Designing an antibody Fv against a Methylotenera carrier domain

This site asks a binder to cover nonpolar side chains while also satisfying polar groups. It is a helix end and the loop that follows, where leucine, proline and tyrosine lie among a threonine hydroxyl, exposed backbone and nearby lysines. The target is a carrier domain-containing protein from Methylotenera sp., possibly just one domain of it.

Target sequence: MGLDIIEFVMAAEKEFGLQLPDNEVSFITTVGEFTNLIHQKLLAKYGLTPCPSNDAVFDKIKALLVKEQGLSASEIQRTSRFVQDLQMD

Starting antibody Fv: VH: QVQLVQSGAEVKKPGASVKVSCKASGYTFGISSTSWVRQAPGQGIEWMGWIFTDNGLTNYAQKVQGRVTMTTDRSTSTAYMDLRSLRSDDTAVYYCARETETYDYSSGTYKYEEVWGQGTTVTVSS VL: DVVMTQSPLSLPVTLGQPASISCRSSQSAKEFLRDIAKNWFQQRPGQSPRRLIYKLSNRDSGVPDRFSGSGSGTDFTLKISRVEAEDVGFYYCMQTQEPPRTFGGGTKVEIK

This is the structural model for those sequences.
Amino acid sequence: MGLDIIEFVMAAEKEFGLQLPDNEVSFITTVGEFTNLIHQKLLAKYGLTPCPSNDAVFDKIKALLVKEQGLSASEIQRTSRFVQDLQMD
Amino acid sequence: QVQLVQSGAEVKKPGASVKVSCKASGYTFGISSTSWVRQAPGQGIEWMGWIFTDNGLTNYAQKVQGRVTMTTDRSTSTAYMDLRSLRSDDTAVYYCARETETYDYSSGTYKYEEVWGQGTTVTVSS
Amino acid sequence: DVVMTQSPLSLPVTLGQPASISCRSSQSAKEFLRDIAKNWFQQRPGQSPRRLIYKLSNRDSGVPDRFSGSGSGTDFTLKISRVEAEDVGFYYCMQTQEPPRTFGGGTKVEIK
């Protein structure tokens, strides 16, 4: 993984209070896939409440990408690929 | 409305196992999980763990980790809690509780509902 | 484990009057869970527990609007605006901010 992606994953670990091992993240290419991983880990750790919905997790991930990587919210979709579409390396 | 009916009371000796069932009636959409808690005589409520209905994902309290297995049978809408290596301090009323998350299209928000079983008394004595 | 401390342990109330129960958690929640990992349960005599409030202030299905939850940080409160005879029983706070989920020790509400 490139430095931008490593820094983003570390920011997400801090934001959500999760551990994201390299073997679980290395196959993820889109924002939607990452959202689903985070949501699944939050459900597994905290349960249905207080866990945010998948949509709410996506919104938080989008906000984190805007804040940490300087992206515009309009360019971030669930189908956006971190490397090819968002230019993260 | 969902109702939860638990299996009947059990009397066990130390070292035995108990399997408590929790059958849901009624239909629900959305994501659901079943939690298990227990309440020792004259005491408060202790959380034991949960299981998600669709994927079988579990989370167990450390105090019972290694002795508990939670499962679901989707064909009968029944959740199970199997507690092994029973001790006298496992004597309690065991409750299941089912939580459901549903999307409410009229409000555009998620709605949460939790229902409880009637309880199953498990007595562990020599 | 997160320890949930309730007060008072016993709360004699007059019908029609307000009641308030406090709960304190032994540690702060992570920022994304801050105040929404707070819950309240009722257990009437001889009955199963019932969730009243989830995510700090949301009433569960079928819970009367005389019940409300509020708070911030480590402190949160259940209020009953006008106590009714059916409100007798035990009340428990519960946290979902850090596994394992833990309940407070309970508050007995009774009519004086």
């Amino acid at each position: 993984m490139g430095l931008d992606i490593i820094e983003f994953v570390m920011a997400a670990e801090k934001e959500f209070g999760l551990q994201l091992p390299d073997n679980e993240v290395s196959f993820i290419t889109t924002v939607g896939e990452f959202t689903n991983l985070i949501h699944q880990k939050l459900l597994a750790k905290y349960g249905l409440t207080p866990c945010p919905s998948n949509d709410a997790v996506f919104d938080k991930i989008k906000a984190l990408l805007v804040k940490e990587q300087g992206l515009s919210a309009s360019e971030i979709q669930r189908t956006s690929r971190f490397v090819q579409d968002l230019q993260m390396d | 409305q969902v109702q939860l009916v638990q299996s009947g009371a059990e009397v066990k000796k130390p070292g035995a196992s108990v399997k408590v069932s929790c059958k849901a009636s009624g239909y629900t959409f959305g994501i659901s999980s079943t939690s298990w808690v227990r309440q020792a005589p004259g005491q408060g409520i202790e959380w034991m763990g949960w299981i998600f209905t669709d994927n079988g994902l579990t989370n167990y309290a450390q105090k019972v980790q290694g002795r508990v297995t939670m499962t679901t049978d989707r064909s009968t809408s029944t959740a199970y809690m199997d507690l092994r290596s029973l001790r006298s301090d496992d004597t309690a009323v065991y409750y299941c509780a089912r939580e459901t998350e549903t999307y409410d299209y009229s409000s555009g928000t998620y709605k949460y509902e939790e229902v409880w079983g009637q309880g199953t008394t498990v007595t562990v004595s020599s | 484990d997160v320890v949930m401390t309730q007060s008072p342990l016993s709360l004699p109330v007059t019908l029609g009057q307000p009641a308030s129960i406090s709960c304190r958690s032994s540690q702060s929640a992570k920022e994304f869970l801050r105040d929404i990992a707070k819950n309240w349960f009722q257990q009437r005599p001889g009955q199963s527990p019932r969730r009243l409030i989830y995510k700090l202030s949301n009433r569960d299905s079928g819970v009367p609007d005389r019940f409300s939850g509020s708070g911030s940080g480590t402190d949160f409160t259940l209020k009953i605006s006008r106590v009714e005879a059916e409100d007798v029983g035990f009340y428990y706070c519960m946290q979902t901010q850090e596994p394992p989920r833990t309940f407070g020790g309970g508050t007995k509400v009774e009519i004086k």

Numbering runs sequentially along each chain and follows no antibody convention. The effect of each swap, like every structure here, is computed rather than measured. Each round starts from the baseline, the best design so far, and is compared with it.

1. Light-chain L33I changes a CDR-L1 leucine that rests against target Tyr46 and Pro50. What the swap does, in the prediction, is leave binding about as it was. Ile33 keeps the tyrosine contact and loses the proline, which suggests that this one contact with the proline is dispensable. The baseline keeps Leu33.

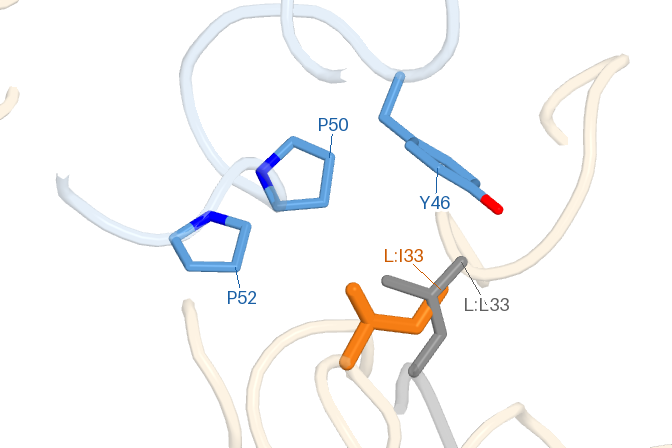
Light-chain L33I beside target Tyr46, Pro50 and Pro52, with the old side chain gray, the new one orange and target residues blue. In every panel, a dashed line is a polar contact in that particular model; the description keeps to bonds found in a majority of the models.

2. Light-chain A37F puts a ring in place of a CDR-L1 methyl group that touches target Pro50. Taken on its own, the swap appears to disfavor modelled binding. Phe37 still meets the proline, but light-chain Leu33 and Ile36 no longer do, so this ring may make its contact at its neighbours' expense. Ala37 stays.

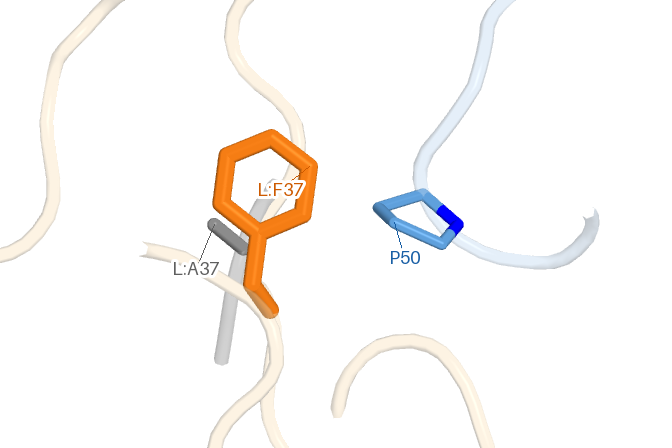
Light-chain A37F beside target Pro50.

3. Heavy-chain I31F and E99Y come together. Ile31 in CDR-H1 touches target Leu48, while Glu99 in CDR-H3 lies against target Leu48 and Thr49 and hydrogen-bonds to the threonine. With both swaps, predicted binding weakens sharply. The variant cannot be placed reliably on the target, so its contacts are unknown and neither swap can be blamed alone. Both are dropped.

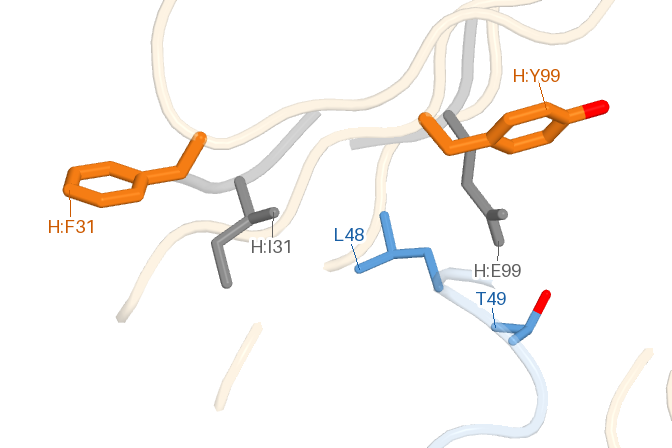
Heavy-chain E99Y and I31F near target Leu48 and Thr49, with the variant laid onto the earlier design's pose.

4. Heavy-chain E99I alters only the glutamate that contacts target Leu48 and bonds to target Thr49. In models of the complex, this variant binds far less favorably than the baseline. No dependable binding arrangement emerges. A likely reason is that isoleucine offers the threonine no side-chain hydrogen-bond partner. Glu99 stays.

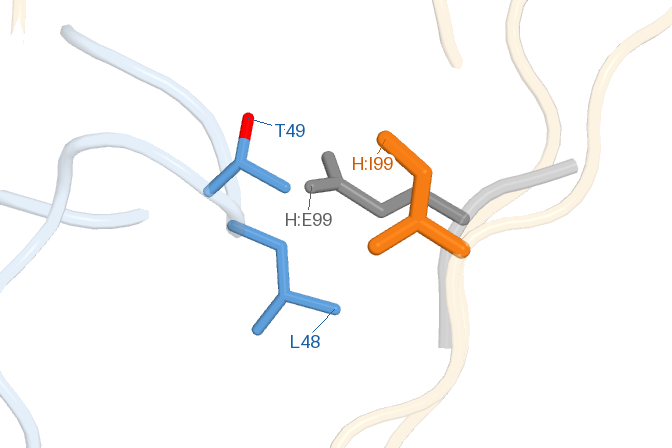
Heavy-chain E99I with target Leu48 and Thr49.

5. Heavy-chain L57Y enlarges a CDR-H2 residue that only grazes target Ala44. On this prediction, the swap would make binding little different. Tyr57 sits more fully against the alanine, but covering so small a side chain probably earns little. The baseline keeps Leu57.

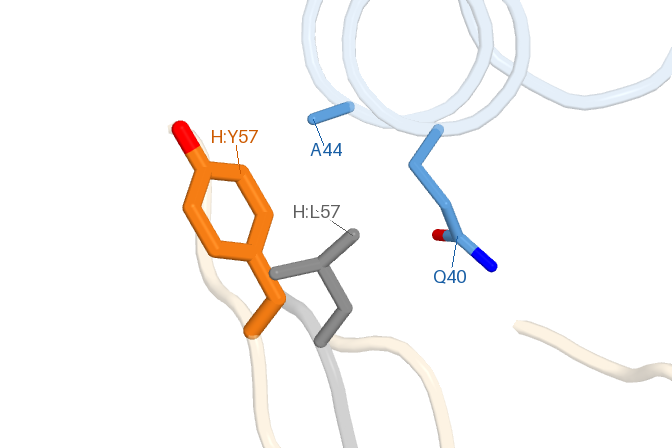
Heavy-chain L57Y beside target Gln40 and Ala44.

6. Light-chain P99Y replaces a CDR-L3 proline lying against target Lys45 and Tyr46. Predicted affinity, with the baseline as reference, falls steeply. The variant's placement is too uncertain to yield contacts. Proline may hold the loop in a useful shape, or tyrosine may not fit against the helix end. Pro99 is retained.

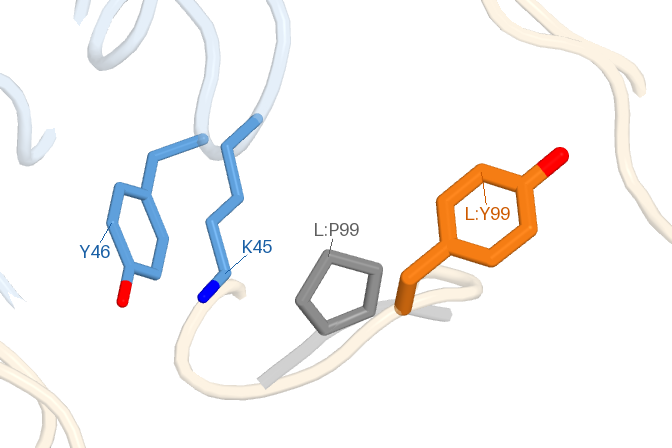
Light-chain P99Y with target Lys45 and Tyr46.

7. Heavy-chain T102I is paired with light-chain I36D. Thr102 in CDR-H3 has no consistent contact with the target, and Ile36 in CDR-L1 touches target Pro50. What the pair does is boost predicted binding, and both swaps enter the baseline. Ile102 still makes no lasting contact, and Asp36 only brushes the proline. Heavy-chain Glu101 leaves target Leu48, and light-chain Arg34 comes close to target Lys60, a like charge. These contacts do not explain the gain, and neither swap can be credited separately.

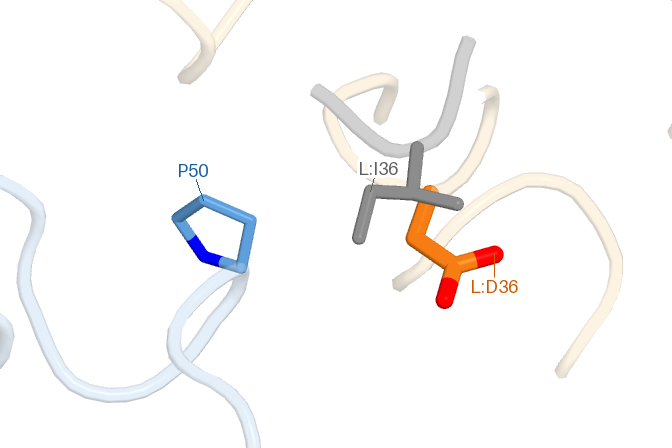
Light-chain I36D beside target Pro50.

8. Heavy-chain N59R changes a CDR-H2 asparagine that hydrogen-bonds to the backbone of target Ala44 and Lys45. Taken on its own, the swap appears to favor computed binding, and it is carried forward. Arg59 bonds to the same residues. Heavy-chain Tyr110 now touches and hydrogen-bonds to target Asp55, and heavy-chain Glu101 regains target Leu48, while some light-chain contacts with target Gly17, Tyr46 and Pro50 lapse. A positive charge may suit the carbonyls at a helix end, though the gain could also come from the shifts elsewhere.

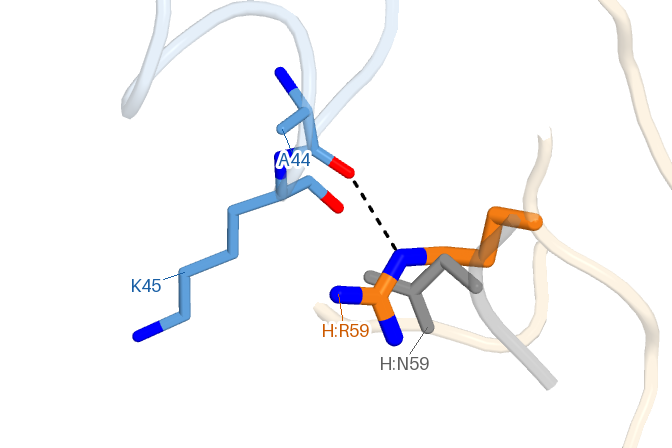
Heavy-chain N59R beside target Ala44 and Lys45.

9. Heavy-chain Y112F removes the hydroxyl from a CDR-H3 tyrosine that now rests on target Leu48. With this swap, modelled binding weakens. Phe112 touches both target Leu48 and Thr49, and light-chain Pro99 regains target Tyr46, so the contacts do not account for the loss. The hydroxyl may help support the binder's own loop. Tyr112 stays.

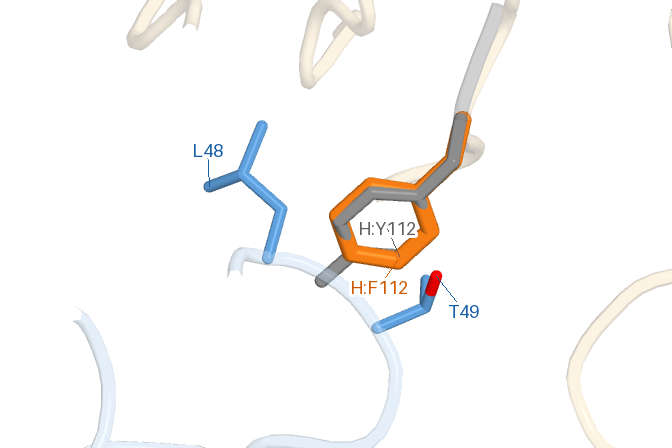
Heavy-chain Y112F near target Leu48 and Thr49, with the old binder laid onto the new pose.

10. Heavy-chain F52S exchanges a CDR-H2 ring spanning target Leu43, Gly47 and Leu48 for a small polar group. In the computed complex, this variant binds less favorably than the baseline. Ser52 makes no sustained contact, heavy-chain Trp50 shifts from target Lys45 and Tyr46 to Ala44, and heavy-chain Tyr110 loses its bond to target Asp55. Serine is probably too small and polar to cover this nonpolar patch. Phe52 is kept.

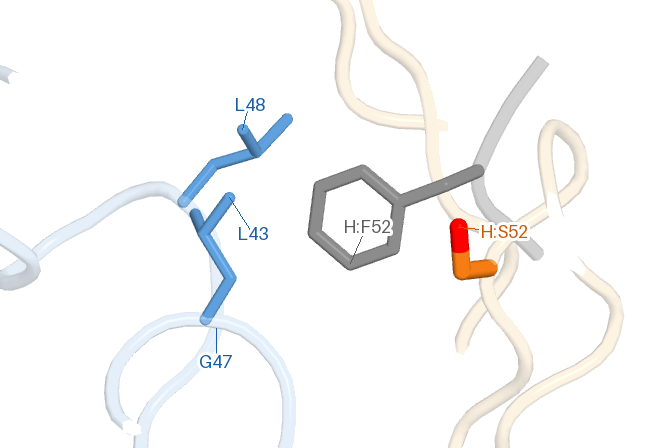
Heavy-chain F52S with target Leu43, Gly47 and Leu48.

11. Light-chain R101Y replaces a CDR-L3 arginine that hydrogen-bonds to the backbone of target Tyr46. On this prediction, the swap would make binding much weaker. Tyr101 still bonds to that backbone and also to that of target Gly47, but heavy-chain Trp50 moves off target Lys45 and Tyr46, and heavy-chain Glu101 loses target Leu48. Hydrogen bonding alone seems insufficient here, and arginine's charge or shape may matter too. Arg101 stays.

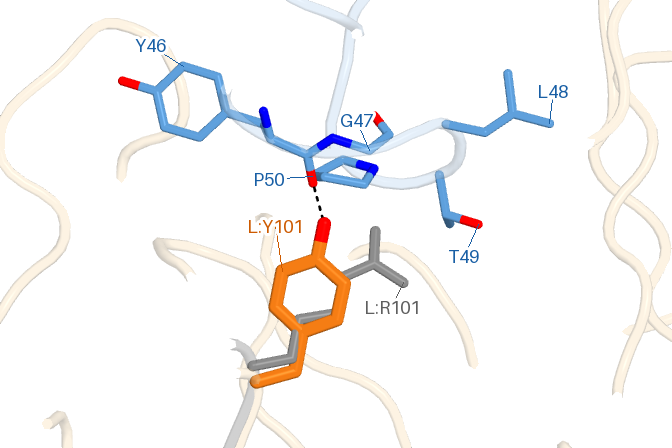
Light-chain R101Y beside target Tyr46, Gly47, Leu48, Thr49 and Pro50.

12. Light-chain A37W enlarges an alanine that by now only skims target Pro50. Predicted affinity, with the baseline as reference, is roughly maintained. Trp37 lies against target Thr49 and Pro50, and its CDR-L1 neighbours gain contacts with target Glu15, Phe16 and Lys60. Meanwhile heavy-chain Arg59 loses its bond to target Ala44, and heavy-chain Glu99 and Glu101 leave target Leu48. Gains and losses plausibly cancel. Size alone seems not to explain round 2, although the baseline has since changed. Ala37 remains.

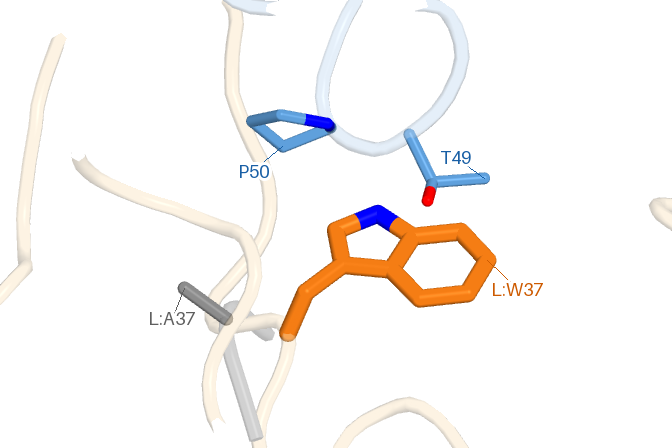
Light-chain A37W near target Thr49 and Pro50, with the old binder laid onto the new pose.

13. Heavy-chain E99N puts a shorter, neutral amide in place of the glutamate that touches target Leu48 and Thr49 and bonds to the latter. What the swap does is reduce predicted binding. Asn99 scarcely reaches either residue and lacks the bond. Heavy-chain Tyr112 also leaves the leucine, and light-chain Lys55 the threonine. Together with round 4, this suggests a need for glutamate's reach and carboxylate, which polarity alone does not replace. Glu99 is retained.

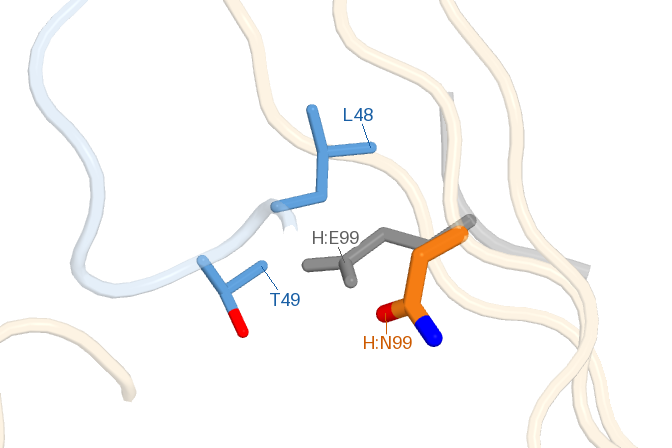
Heavy-chain E99N with target Leu48 and Thr49.

14. Light-chain K30H changes a CDR-L1 lysine in marginal contact with target Tyr46. Taken on its own, the swap appears to favor modelled binding, and it joins the baseline. His30 settles against target Gly17, and heavy-chain Glu101 picks up target Ser53. A compact ring may lie well on the backbone that glycine leaves exposed, and shedding positive charge may help near the target's lysines.

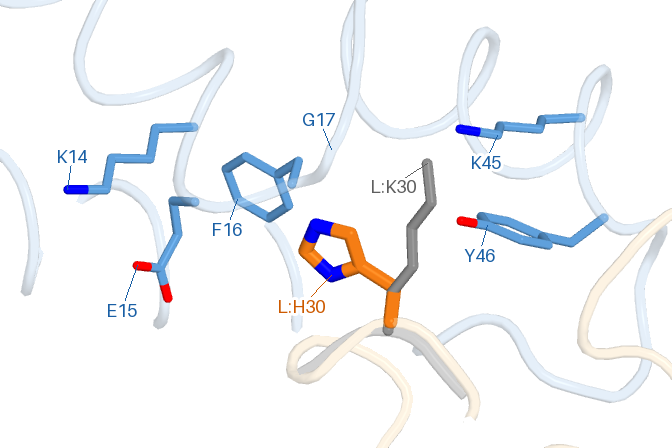
Light-chain K30H with target Lys14, Glu15, Phe16, Gly17, Lys45 and Tyr46.

15. Light-chain L33Q and T96S come together. Leu33 touches target Tyr46 and Pro50, and Thr96 in CDR-L3 touches target Thr49 and Pro50. With the pair, computed binding weakens. Gln33 keeps only the tyrosine and Ser96 only the proline, while light-chain Lys55 loses target Pro50 and heavy-chain Glu101 loses target Ser53. Thinner nonpolar cover around the target loop is a plausible cause, but each swap's share is unknown. Neither is kept.

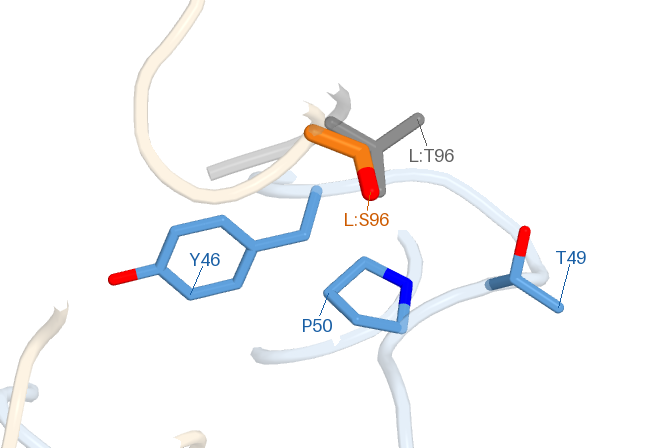
Light-chain T96S beside target Tyr46, Thr49 and Pro50.

16. Heavy-chain F52E and Y112H alter two rings that meet target Leu48, with Phe52 also covering target Leu43 and Gly47. In models of the complex, this variant binds far less favorably than the baseline. Glu52 only grazes target Leu43 and Ala44, and His112 hardly reaches target Leu48 and Thr49. Heavy-chain Tyr110 loses target Asp55, though light-chain His30 gains a bond to the backbone of target Lys14. Uncovering the leucine patch probably hurts, but the two swaps cannot be separated. Both are dropped.

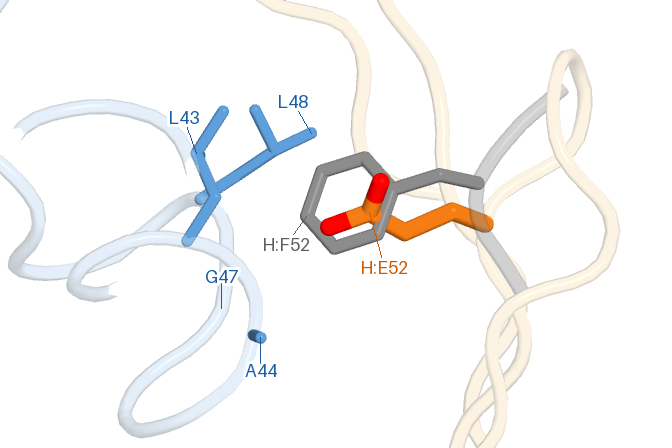
Heavy-chain F52E with target Leu43, Ala44, Gly47 and Leu48.

The best design overall is the baseline from round 14, which carries heavy-chain N59R and T102I with light-chain K30H and I36D. It is predicted to bind far better than the start, and its interface is modelled with confidence.

Final design: VH: QVQLVQSGAEVKKPGASVKVSCKASGYTFGISSTSWVRQAPGQGIEWMGWIFTDNGLTRYAQKVQGRVTMTTDRSTSTAYMDLRSLRSDDTAVYYCARETEIYDYSSGTYKYEEVWGQGTTVTVSS VL: DVVMTQSPLSLPVTLGQPASISCRSSQSAHEFLRDDAKNWFQQRPGQSPRRLIYKLSNRDSGVPDRFSGSGSGTDFTLKISRVEAEDVGFYYCMQTQEPPRTFGGGTKVEIK

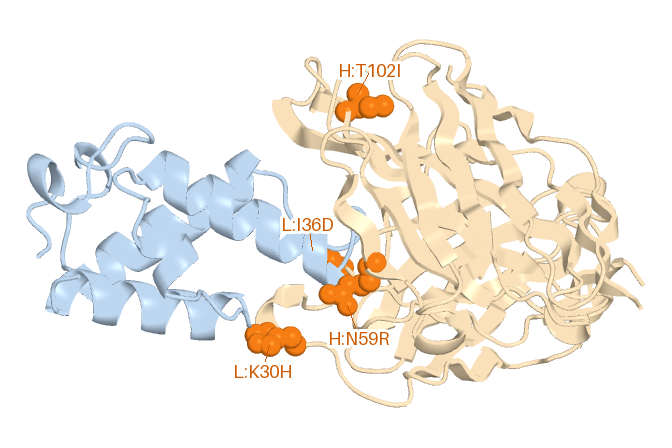
The whole final complex, with the target pale blue, the binder pale orange and side chains that differ from the start as orange spheres.

The predictions favor a binder that surrounds the target stretch from Leu43 to Pro50. They favor aromatic cover for target Leu48, from heavy-chain Phe52 and Tyr112, and a long hydrogen-bond acceptor for target Thr49, from heavy-chain Glu99. At the helix end, they favor arginines that reach the backbone from heavy-chain 59 and light-chain 101, with proline at light-chain 99. Light-chain His30 suits the edge by target Gly17. Light-chain Leu33 and Thr96 appear useful around target Pro50, but that evidence comes from a paired swap, as does the case for heavy-chain Ile102 with light-chain Asp36.

The predictions argue against small or charged replacements for heavy-chain Phe52, nonpolar or shorter ones for heavy-chain Glu99, removing the hydroxyl of heavy-chain Tyr112, and tyrosine at light-chain 99 or 101. Larger rings at heavy-chain 57 or light-chain 37 bring no predicted gain, so added contact alone is a poor reason to keep a swap.